The target is a DUF4926 domain-containing protein from Pseudomonadota.

Target sequence: MLNINDVIKVSKNIQDNMRAGDLGTVVHIFDQNPPVYEIEFTDNEGHTLTTVPLQKEDMSLYWVASTKKYSN

Starting antibody Fv, numbered sequentially along each chain: VH: EVQLQQSGPGLVKPSQTLSLTCAISGDSVSNSRRAWNWIRQSPSRGLEWLGRTYYSSSWSNDYAVSVKSRITINPDTSKNQFSLQLNSVTPEDTAVYYCARTLTIVAVPEANFAFGVWGQGTMVTVSS VL: QAVVTQPASVSGSPGQSITISCTGTSSDVFAYDVVSWYQQHPGKAPKLIIYEVSKRPSGISYRFSGSKSGNTASLTISGLQAEDEANYYCSSFYGELSFGGGTKVTVL

Structure prediction before any mutation:
């Protein structure tokens, strides 16, 4: 299960502007079964480009907010 | 345009505290998408990351293991600055000190490690 | 102990391409894409030229490119120009952020 502020890497191409390897941040968790995560993508100045609801299978954990470490 | 302007003394005696300040224009030290870093450079050890301060729900600090027992980095929101204090200095602390702001690759400031904006540098000599 | 190593110097003639290596001292240093490159001219602060292995910040020439293969990150400068003469540093995150020792590029 992912947590707020965890950083994820998109596992596969979702759409033309959201490619495998793109990084996003968990900003909300919808109470569904299985959970749906709202992922924020930014430009390099910190402006929000988009937010997209994704399931865990569409992404991998990249940075763990609680430990401040990259995921193995 | 974001600029980082450093200030502080260039000569510090051994066993004293090195104190530097980095003034920010064009951004806020409390910007929750940025981390505010100190990095130093010496001929013998090259570039070394020293630590950072950032605001993510609350203020946090991370410090390099090599200086963790001696370093403090503080934000000053009223002056839009952040500072470096390094206690108990020795000649091995002689270096050019830089402040730097992270590039925002992701919205979580503590997960960004590229430095897009740098201060001008301050040469600090630790000598009697 | 150094986390990454770089050659001390690399040289090339104007118009040529050169490549600077940044090699991890442990086999897992580059398990993640946290690799940046900085250019530093004498007396100046470092300037970010590549981040996340291969991405260029706004305003950085396409002549600068980055890549990673195995335990080595690389910076390539194509169309070498006199202004490219500088020191170049890679950075990585391996438990903590660290920088390579730097590579002096000389334009012949």
């Amino acid at each position: 299960m992912l947590n707020i502020n965890d950083v994820i890497k998109v596992s596969k191409n979702i759409q033309d502007n959201m490619r495998a390897g793109d990084l996003g941040t968990v900003v909300h968790i919808f109470d569904q079964n299985p959970p749906v995560y709202e992922i924020e993508f930014t430009d390099n100045e910190g402006h929000t480009l988009t937010t997209v609801p994704l399931q865990k299978e569409d992404m991998s954990l990249y940075w763990v907010a609680s430990t401040k470490k990259y995921s193995n | 345009e974001v600029q980082l302007q450093q200030s502080g003394p260039g000569l510090v005696k051994p066993s004293q505290t090195l104190s530097l300040t980095c003034a920010i224009s064009g951004d806020s030290v409390s910007n929750s998408r940025r981390a505010w870093n100190w990095i130093r450079q010496s001929p013998s050890r090259g570039l070394e990351w020293l630590g950072r301060t950032y605001y993510s729900s609350s203020w946090s600090n991370d410090y390099a293991v090599s200086v963790k027992s001696r370093i403090t980095i503080n934000p000053d929101t009223s002056k839009n600055q952040f500072s470096l204090q390094l206690n108990s200095v020795t000649p091995e602390d002689t270096a050019v000190y830089y402040c730097a702001r992270t590039l925002t690759i992701v919205a979580v400031p503590e997960a960004n490690f590229a430095f897009g904006v740098w201060g001008q540098g301050t040469m600090v000599t630790v000598s009697s | 102990q150094a986390v990454v190593t770089q050659p001390a110097s690399v040289s090339g003639s104007p118009g040529q391409s050169i490549t600077i290596s940044c090699t991890g001292t442990s086999s897992d240093v580059f398990a993640y894409d946290v690799v940046s490159w900085y250019q530093q001219h004498p007396g100046k602060a470092p300037k970010l030229i590549i981040y996340e292995v291969s991405k260029r910040p706004s305003g950085i020439s396409y002549r600068f490119s980055g890549s990673k293969s195995g335990n080595t990150a690389s910076l390539t400068i194509s169309g070498l120009q006199a202004e490219d003469e500088a020191n170049y540093y890679c950075s990585s995150f391996y438990g903590e952020l660290s920088f390579g020792g730097g590579t002096k590029v000389t334009v012949l």

All structures and effects on binding here are computational predictions, not measurements.

Problem: Is replacing heavy T104 with histidine (T104H) a gain or a loss for binding?

Solution: Seemingly neither; the prediction is a wash. In CDR-H3, heavy T104 forms a backbone-to-backbone hydrogen bond with target N44 and rests against G46. Histidine instead hydrogen-bonds to target T42 and lies across T42, N44, E45 and G46. Contacts appear elsewhere with target V7, Y62 and Y70, but heavy R34 and R101 give up interactions with target E45. These changes may offset one another, and the starting design remains the incumbent.

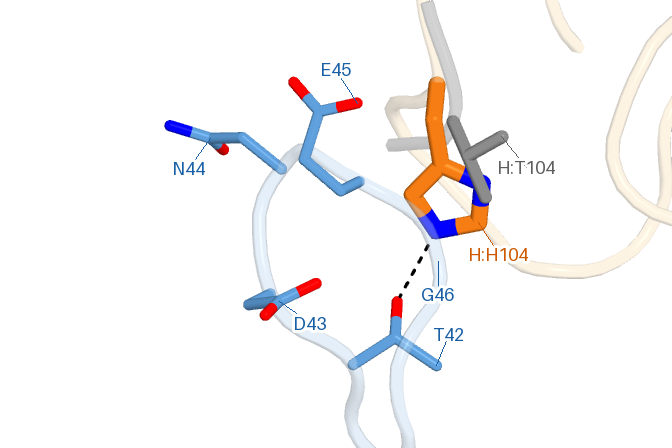
Heavy T104H beside target T42 through G46, with the old side chain gray, the new one orange and target residues blue. The close-ups each come from a single predicted structure, whose polar contacts are dashed; the description keeps to bonds found in a majority of the models.

Problem: Should a variant with heavy V106R, A107S and A111L take priority when choosing binders to make?

Solution: No; predicted binding falls sharply. In the incumbent's CDR-H3, V106 sits against target V7 and L23, heavy A107 grazes target T25, E40 and T42, and heavy A111 meets target W63. The variant cannot be placed reliably on the target. A charged arginine may suit the nonpolar V7 and L23 poorly, but no replacement can be blamed individually.

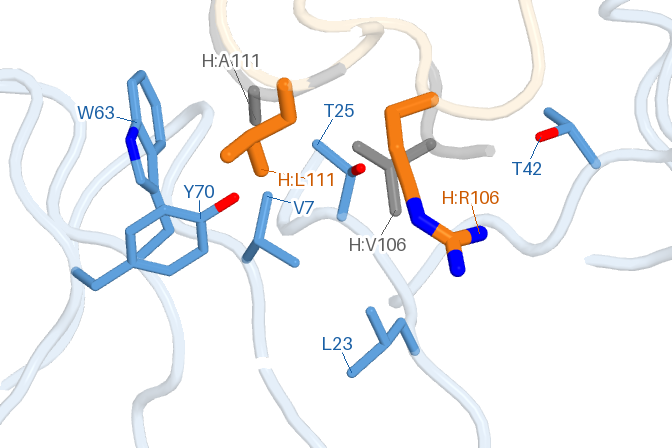
Heavy A111L and V106R near target V7, L23, W63 and Y70.

Problem: What is the expected binding outcome of heavy R33L with light Y51H?

Solution: Probably diminished binding. Heavy R33, in CDR-H1, forms a salt bridge with target E40 and a hydrogen bond to the G46 backbone, while light Y51, in the framework, only brushes target N44. A leucine side chain can make neither of arginine's bonds. That is a plausible cause, although two residues change and the variant's binding geometry is uncertain.

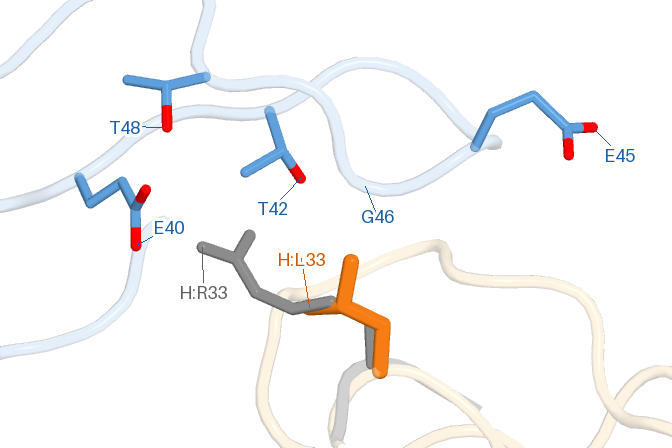
Heavy R33L near target E40, G46 and T48.

Problem: How do heavy S60F, heavy L103I and light Y51R together alter the interaction with the target?

Solution: The modelled interaction is diminished. Beforehand, heavy L103 in CDR-H3 lies against target N44, light Y51 skims the same residue, and heavy S60 in CDR-H2 just reaches target K68. The replacements alter branching, charge and bulk at once, and with no dependable arrangement for the variant, the contacts cannot say which matters.

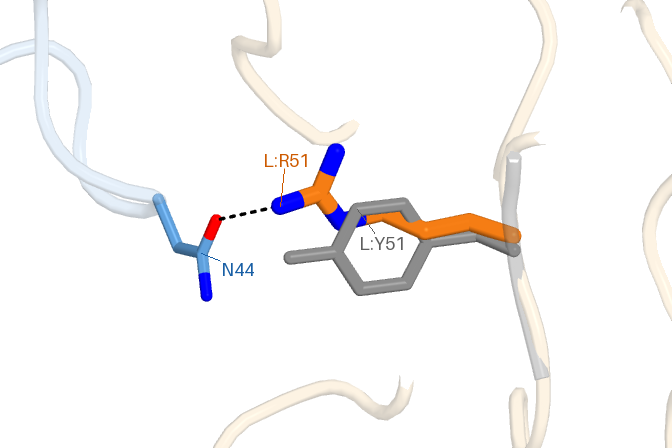
Light Y51R beside target N44.

Problem: Is binding better after heavy L103I, heavy A111E and light V34I, or not?

Solution: It is predicted to be worse. The original residues each meet the target: heavy L103 at N44, heavy A111 at W63, and light V34, in CDR-L1, at Y70. Where the variant sits is unclear. Putting a charged glutamate against the tryptophan could be costly, though either isoleucine may contribute. The starting design is still the incumbent.

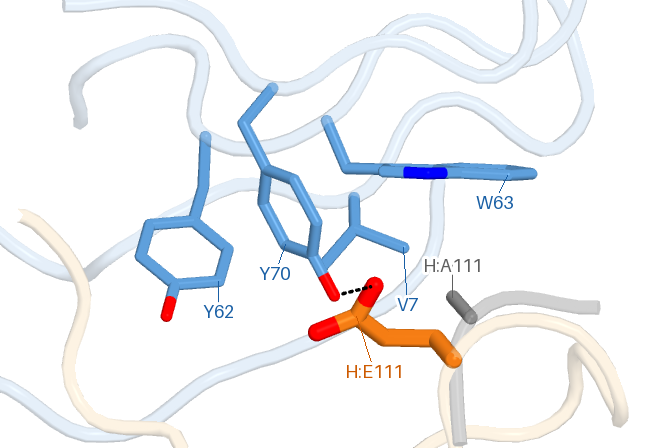
Heavy A111E among target V7, Y62, W63 and Y70.

Problem: Would the heavy L103F variant bind better or worse than the incumbent?

Solution: Better, by prediction. Like leucine, phenylalanine leans on target N44, and its flat ring may offer the asparagine amide a broader surface. Nearby, heavy R34 moves its hydrogen bond from the backbone of target E45 to that of N44, and heavy R33 settles against target G46. Heavy T104 bonds differently to target N44, and heavy R101 loses its salt bridge to target E45. Heavy L103F is carried forward.

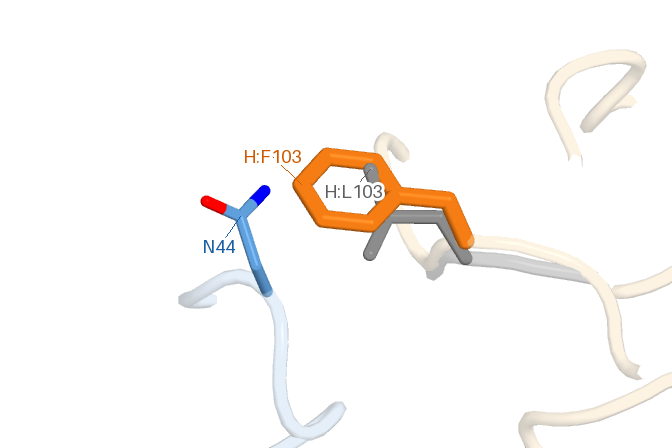
Heavy L103F beside target N44.

Problem: In your view, is combining heavy R34F, light A31M and light F93Y a gain or a loss?

Solution: Seemingly a gain in computed binding. At heavy position 34, in CDR-H1, phenylalanine stays against target E45 but gives up arginine's salt bridge to it and its hydrogen bond to the N44 backbone. Heavy R101 recovers its own bridge to target E45, which may make a second arginine unnecessary, and heavy T104 regains its backbone pairing with target N44. Light M31 makes a faint new contact with target N72, and light Y93, in CDR-L3, keeps a ring against target Y70. The credit cannot be divided, and all three replacements join the incumbent.

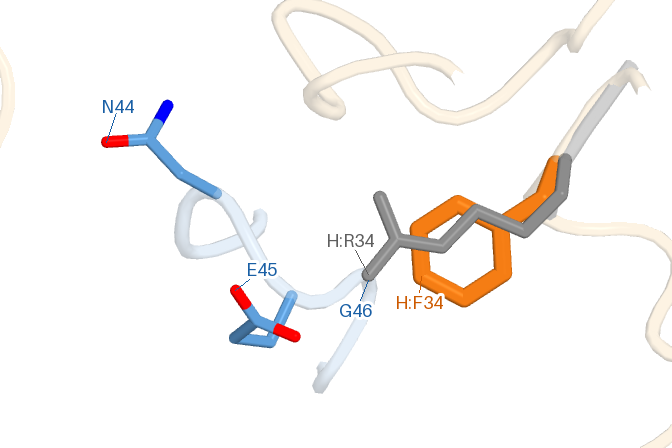
Heavy R34F beside target N44, E45 and G46.

Problem: Does heavy F103T deserve priority among binders to make?

Solution: No; expected binding falls. Threonine hardly reaches target N44, where the phenylalanine ring rests, and neighbouring heavy T104 loses one of its hydrogen bonds to that asparagine. The position appears to need a side chain large enough to cover target N44, so phenylalanine stays.

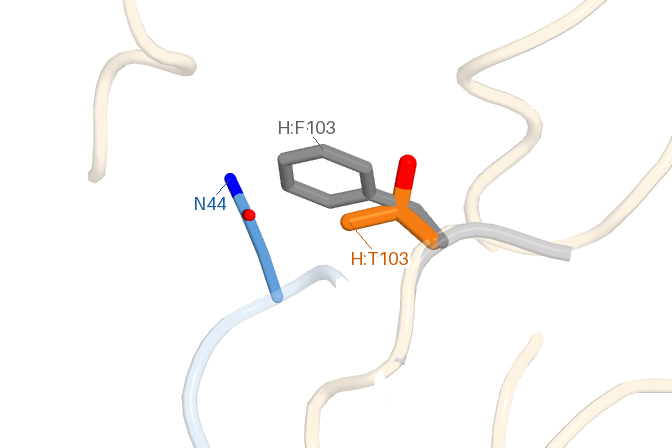
Heavy F103T beside target N44.

Problem: What binding outcome is expected from heavy R33H with light Y32R?

Solution: Binding is expected to be greatly diminished. Histidine preserves heavy R33's contacts with target G46 but loses the salt bridge to E40 and a hydrogen bond to T48, as might be anticipated for a shorter, mostly neutral side chain. In CDR-L1, light Y32 lies along target Y70 and S71; arginine keeps the first contact, drops the second and adds a hydrogen bond involving target Y62. Either replacement, or both, could be responsible.

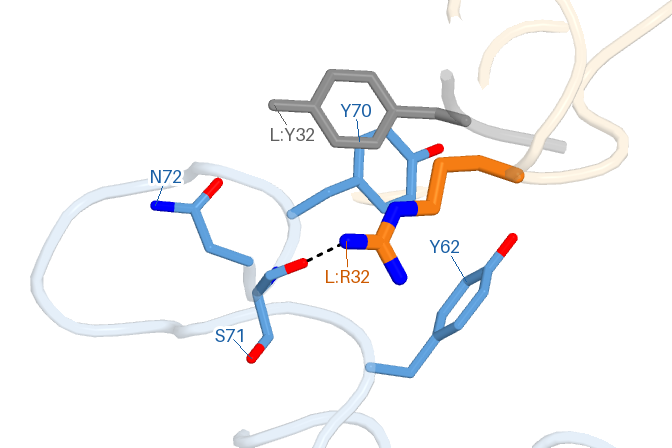
Light Y32R near target Y62, Y70, S71 and N72.

Problem: How does heavy T104L alter the interaction between binder and target?

Solution: The predicted interaction is much weaker. In the incumbent, heavy T104 makes two hydrogen bonds to target N44 through its backbone and nestles against N44 and G46. With leucine, no trustworthy binding geometry emerges. Since histidine is tolerated in the starting design, size alone is an unlikely explanation; leucine's shape or lack of polarity may fit this target loop badly.

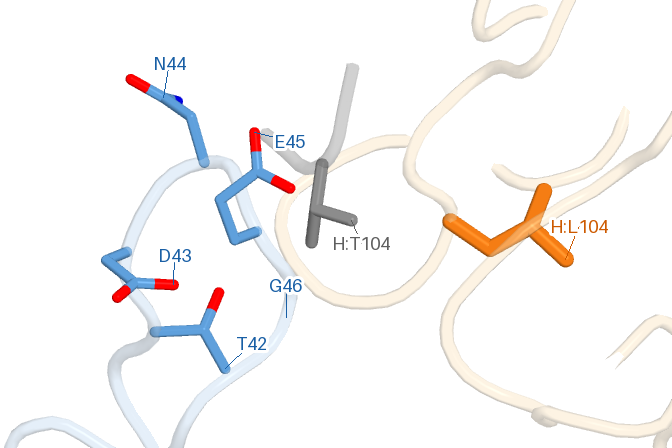
Heavy T104L, laid onto the earlier design's pose, beside target T42 through G46.

Problem: Is binding better after heavy R101Y, or not?

Solution: No, it is computed to be far worse. Heavy R101, in CDR-H3, forms a salt bridge with target E45, whereas neutral tyrosine scarcely contacts that residue. With heavy R34 already replaced, this probably leaves the glutamate without a positive partner.

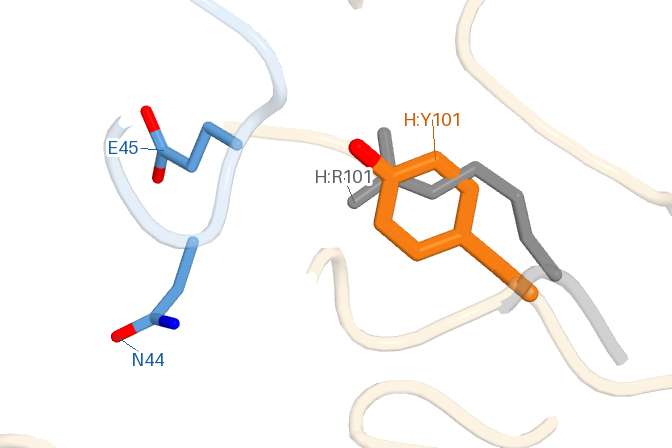
Heavy R101Y near target N44 and E45.

Problem: Would heavy V106T bind the target better or worse than the incumbent?

Solution: Better, according to the prediction. Threonine has nearly the shape of valine and sits against the same target residues, V7 and L23. Its hydroxyl may be more comfortable in a partly exposed spot, but the unchanged contacts do not explain the gain. This variant becomes the incumbent.

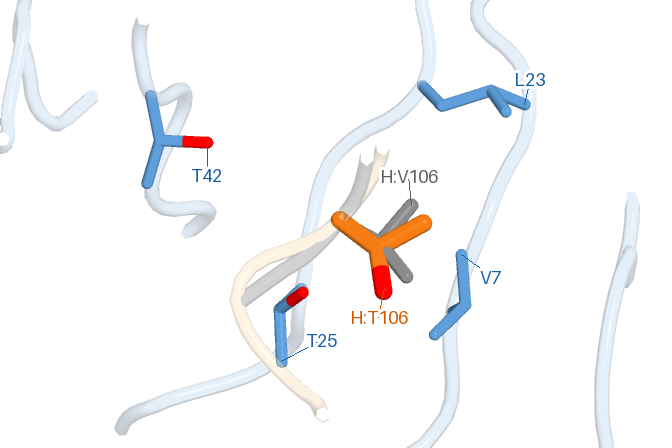
Heavy V106T near target V7, L23, T25 and T42.

Problem: Would you call heavy T104R a gain or a loss for binding?

Solution: A large predicted loss. Arginine touches target T42 and G46 and hydrogen-bonds to the G46 backbone, but both of threonine's bonds to target N44 disappear. The antibody shifts, breaking the salt bridges from heavy R33 to target E40 and from heavy R101 to target E45, and heavy F34 loses its contact too. The long, charged side chain seems to fit only at the expense of the surrounding interactions.

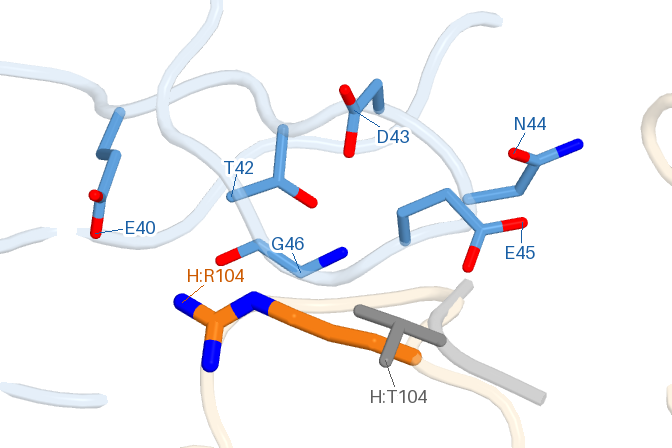
Heavy T104R near target E40 and T42 through G46.

Problem: Should heavy E110T, heavy N112S and light Y32R be prioritized as a set?

Solution: No; modelled binding falls. In CDR-H3, heavy E110 rests on target W63, whereas threonine merely skims L23 and Y62. Heavy position 112 stays at the fringe of target Y70. Light R32 keeps contact with target Y70 but trades tyrosine's packing against S71 and N72 for a hydrogen bond to the S71 backbone. The antibody moves: heavy R33 leaves target E40 for E45 and H47, heavy F34 leaves target E45, and target K68 exchanges a hydrogen bond with heavy Y54 for a salt bridge with heavy D62. Lost packing may drive the shift, but no single replacement is isolated.

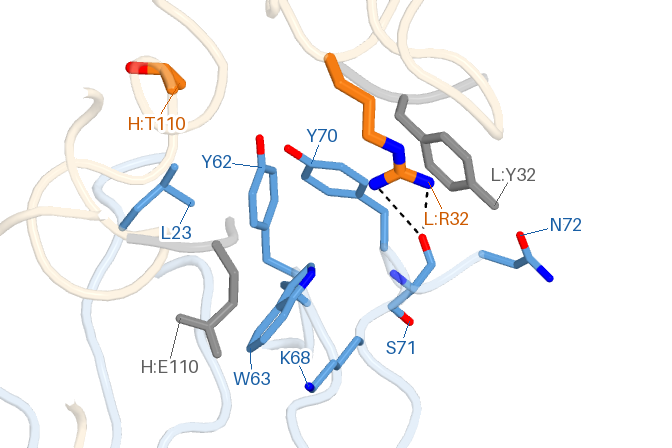
Light Y32R and heavy E110T near target Y62, W63, Y70, S71 and N72.

Problem: What is the expected outcome of heavy R33L on its own?

Solution: Predicted binding is severely diminished. The incumbent's arginine pairs with target E40 and lies against G46, while the leucine variant has no reliable placement. Because this replacement comes alone, it strengthens the inference that the long, positive side chain matters, consistent with both earlier variants that remove it.

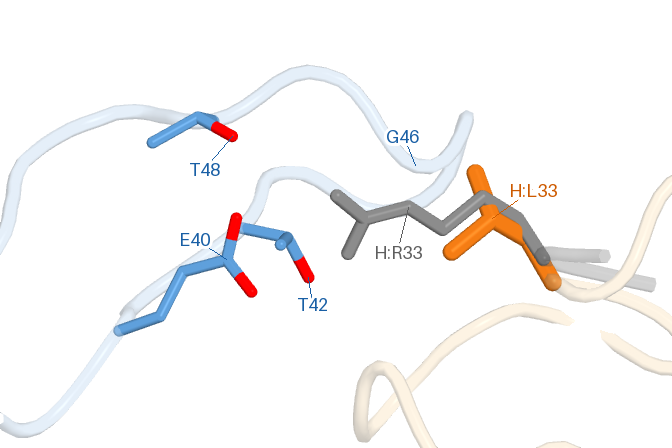
Heavy R33L near target E40, T42, G46 and T48.

Problem: How do heavy I105V and light G95E alter the interaction with the target?

Solution: The computed interaction is enhanced. Heavy I105, in CDR-H3, lightly touches target L23 and T42, and the smaller valine brushes only L23. Light position 95, in CDR-L3, has no consistent target contact before or after. The contacts therefore do not account for the improvement, and both replacements are kept.

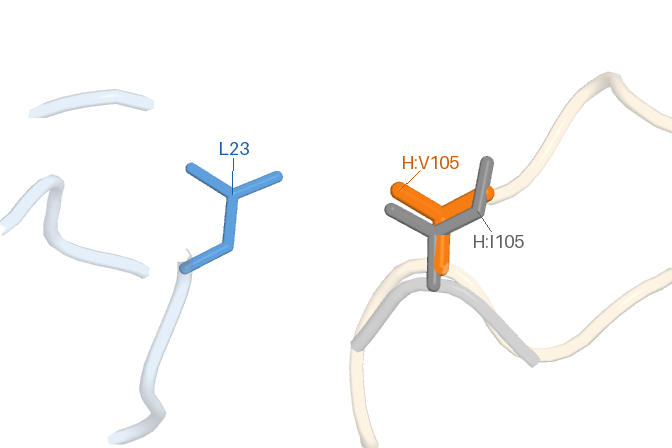
Heavy I105V beside target L23.

The best design overall carries heavy R34F, L103F, I105V and V106T with light A31M, F93Y and G95E. It is predicted to bind far better than the start, and its interface is modelled with confidence.

Final sequence: VH: EVQLQQSGPGLVKPSQTLSLTCAISGDSVSNSRFAWNWIRQSPSRGLEWLGRTYYSSSWSNDYAVSVKSRITINPDTSKNQFSLQLNSVTPEDTAVYYCARTFTVTAVPEANFAFGVWGQGTMVTVSS VL: QAVVTQPASVSGSPGQSITISCTGTSSDVFMYDVVSWYQQHPGKAPKLIIYEVSKRPSGISYRFSGSKSGNTASLTISGLQAEDEANYYCSSYYEELSFGGGTKVTVL

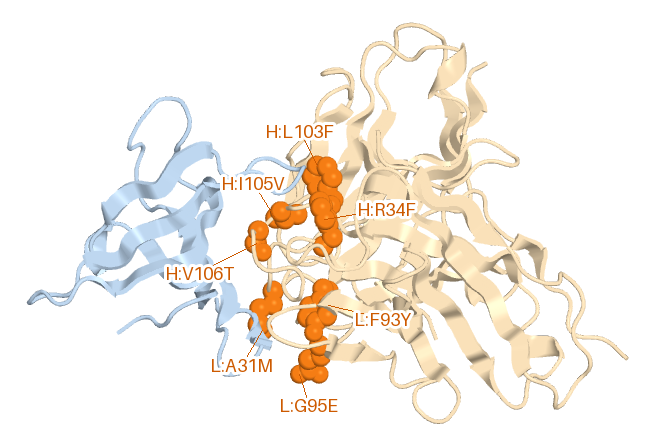
The whole final complex, with the target pale blue, the binder pale orange and side chains that differ from the start as orange spheres.

Against this target, the predictions favor a binder that holds the stretch from E40 to G46 with two arginines: heavy R33 for target E40 and heavy R101 for target E45. They also favor an aromatic ring at heavy 103 against target N44, and threonine at heavy 104, whose backbone bonds to that same residue. Heavy 34 can be aromatic, at least alongside its companion replacements and with heavy R101 supplying the charge.

On the target's strands, the favored design places a small threonine at heavy 106 against target V7, and heavy V108, E110 and A111 against target W63. Heavy F113 and light Y32, V34 and Y93 surround target Y70 with aromatic and nonpolar surface. Light D33, Y51 and E52 add polar links to target K9, N44 and Y62, respectively.

The predictions argue most clearly against removing either key arginine, shrinking heavy 103 to threonine, or putting leucine or arginine at heavy 104. New charges at heavy 106, heavy 111, light 32 and light 51 also merit caution, though they appear only in combination with other replacements.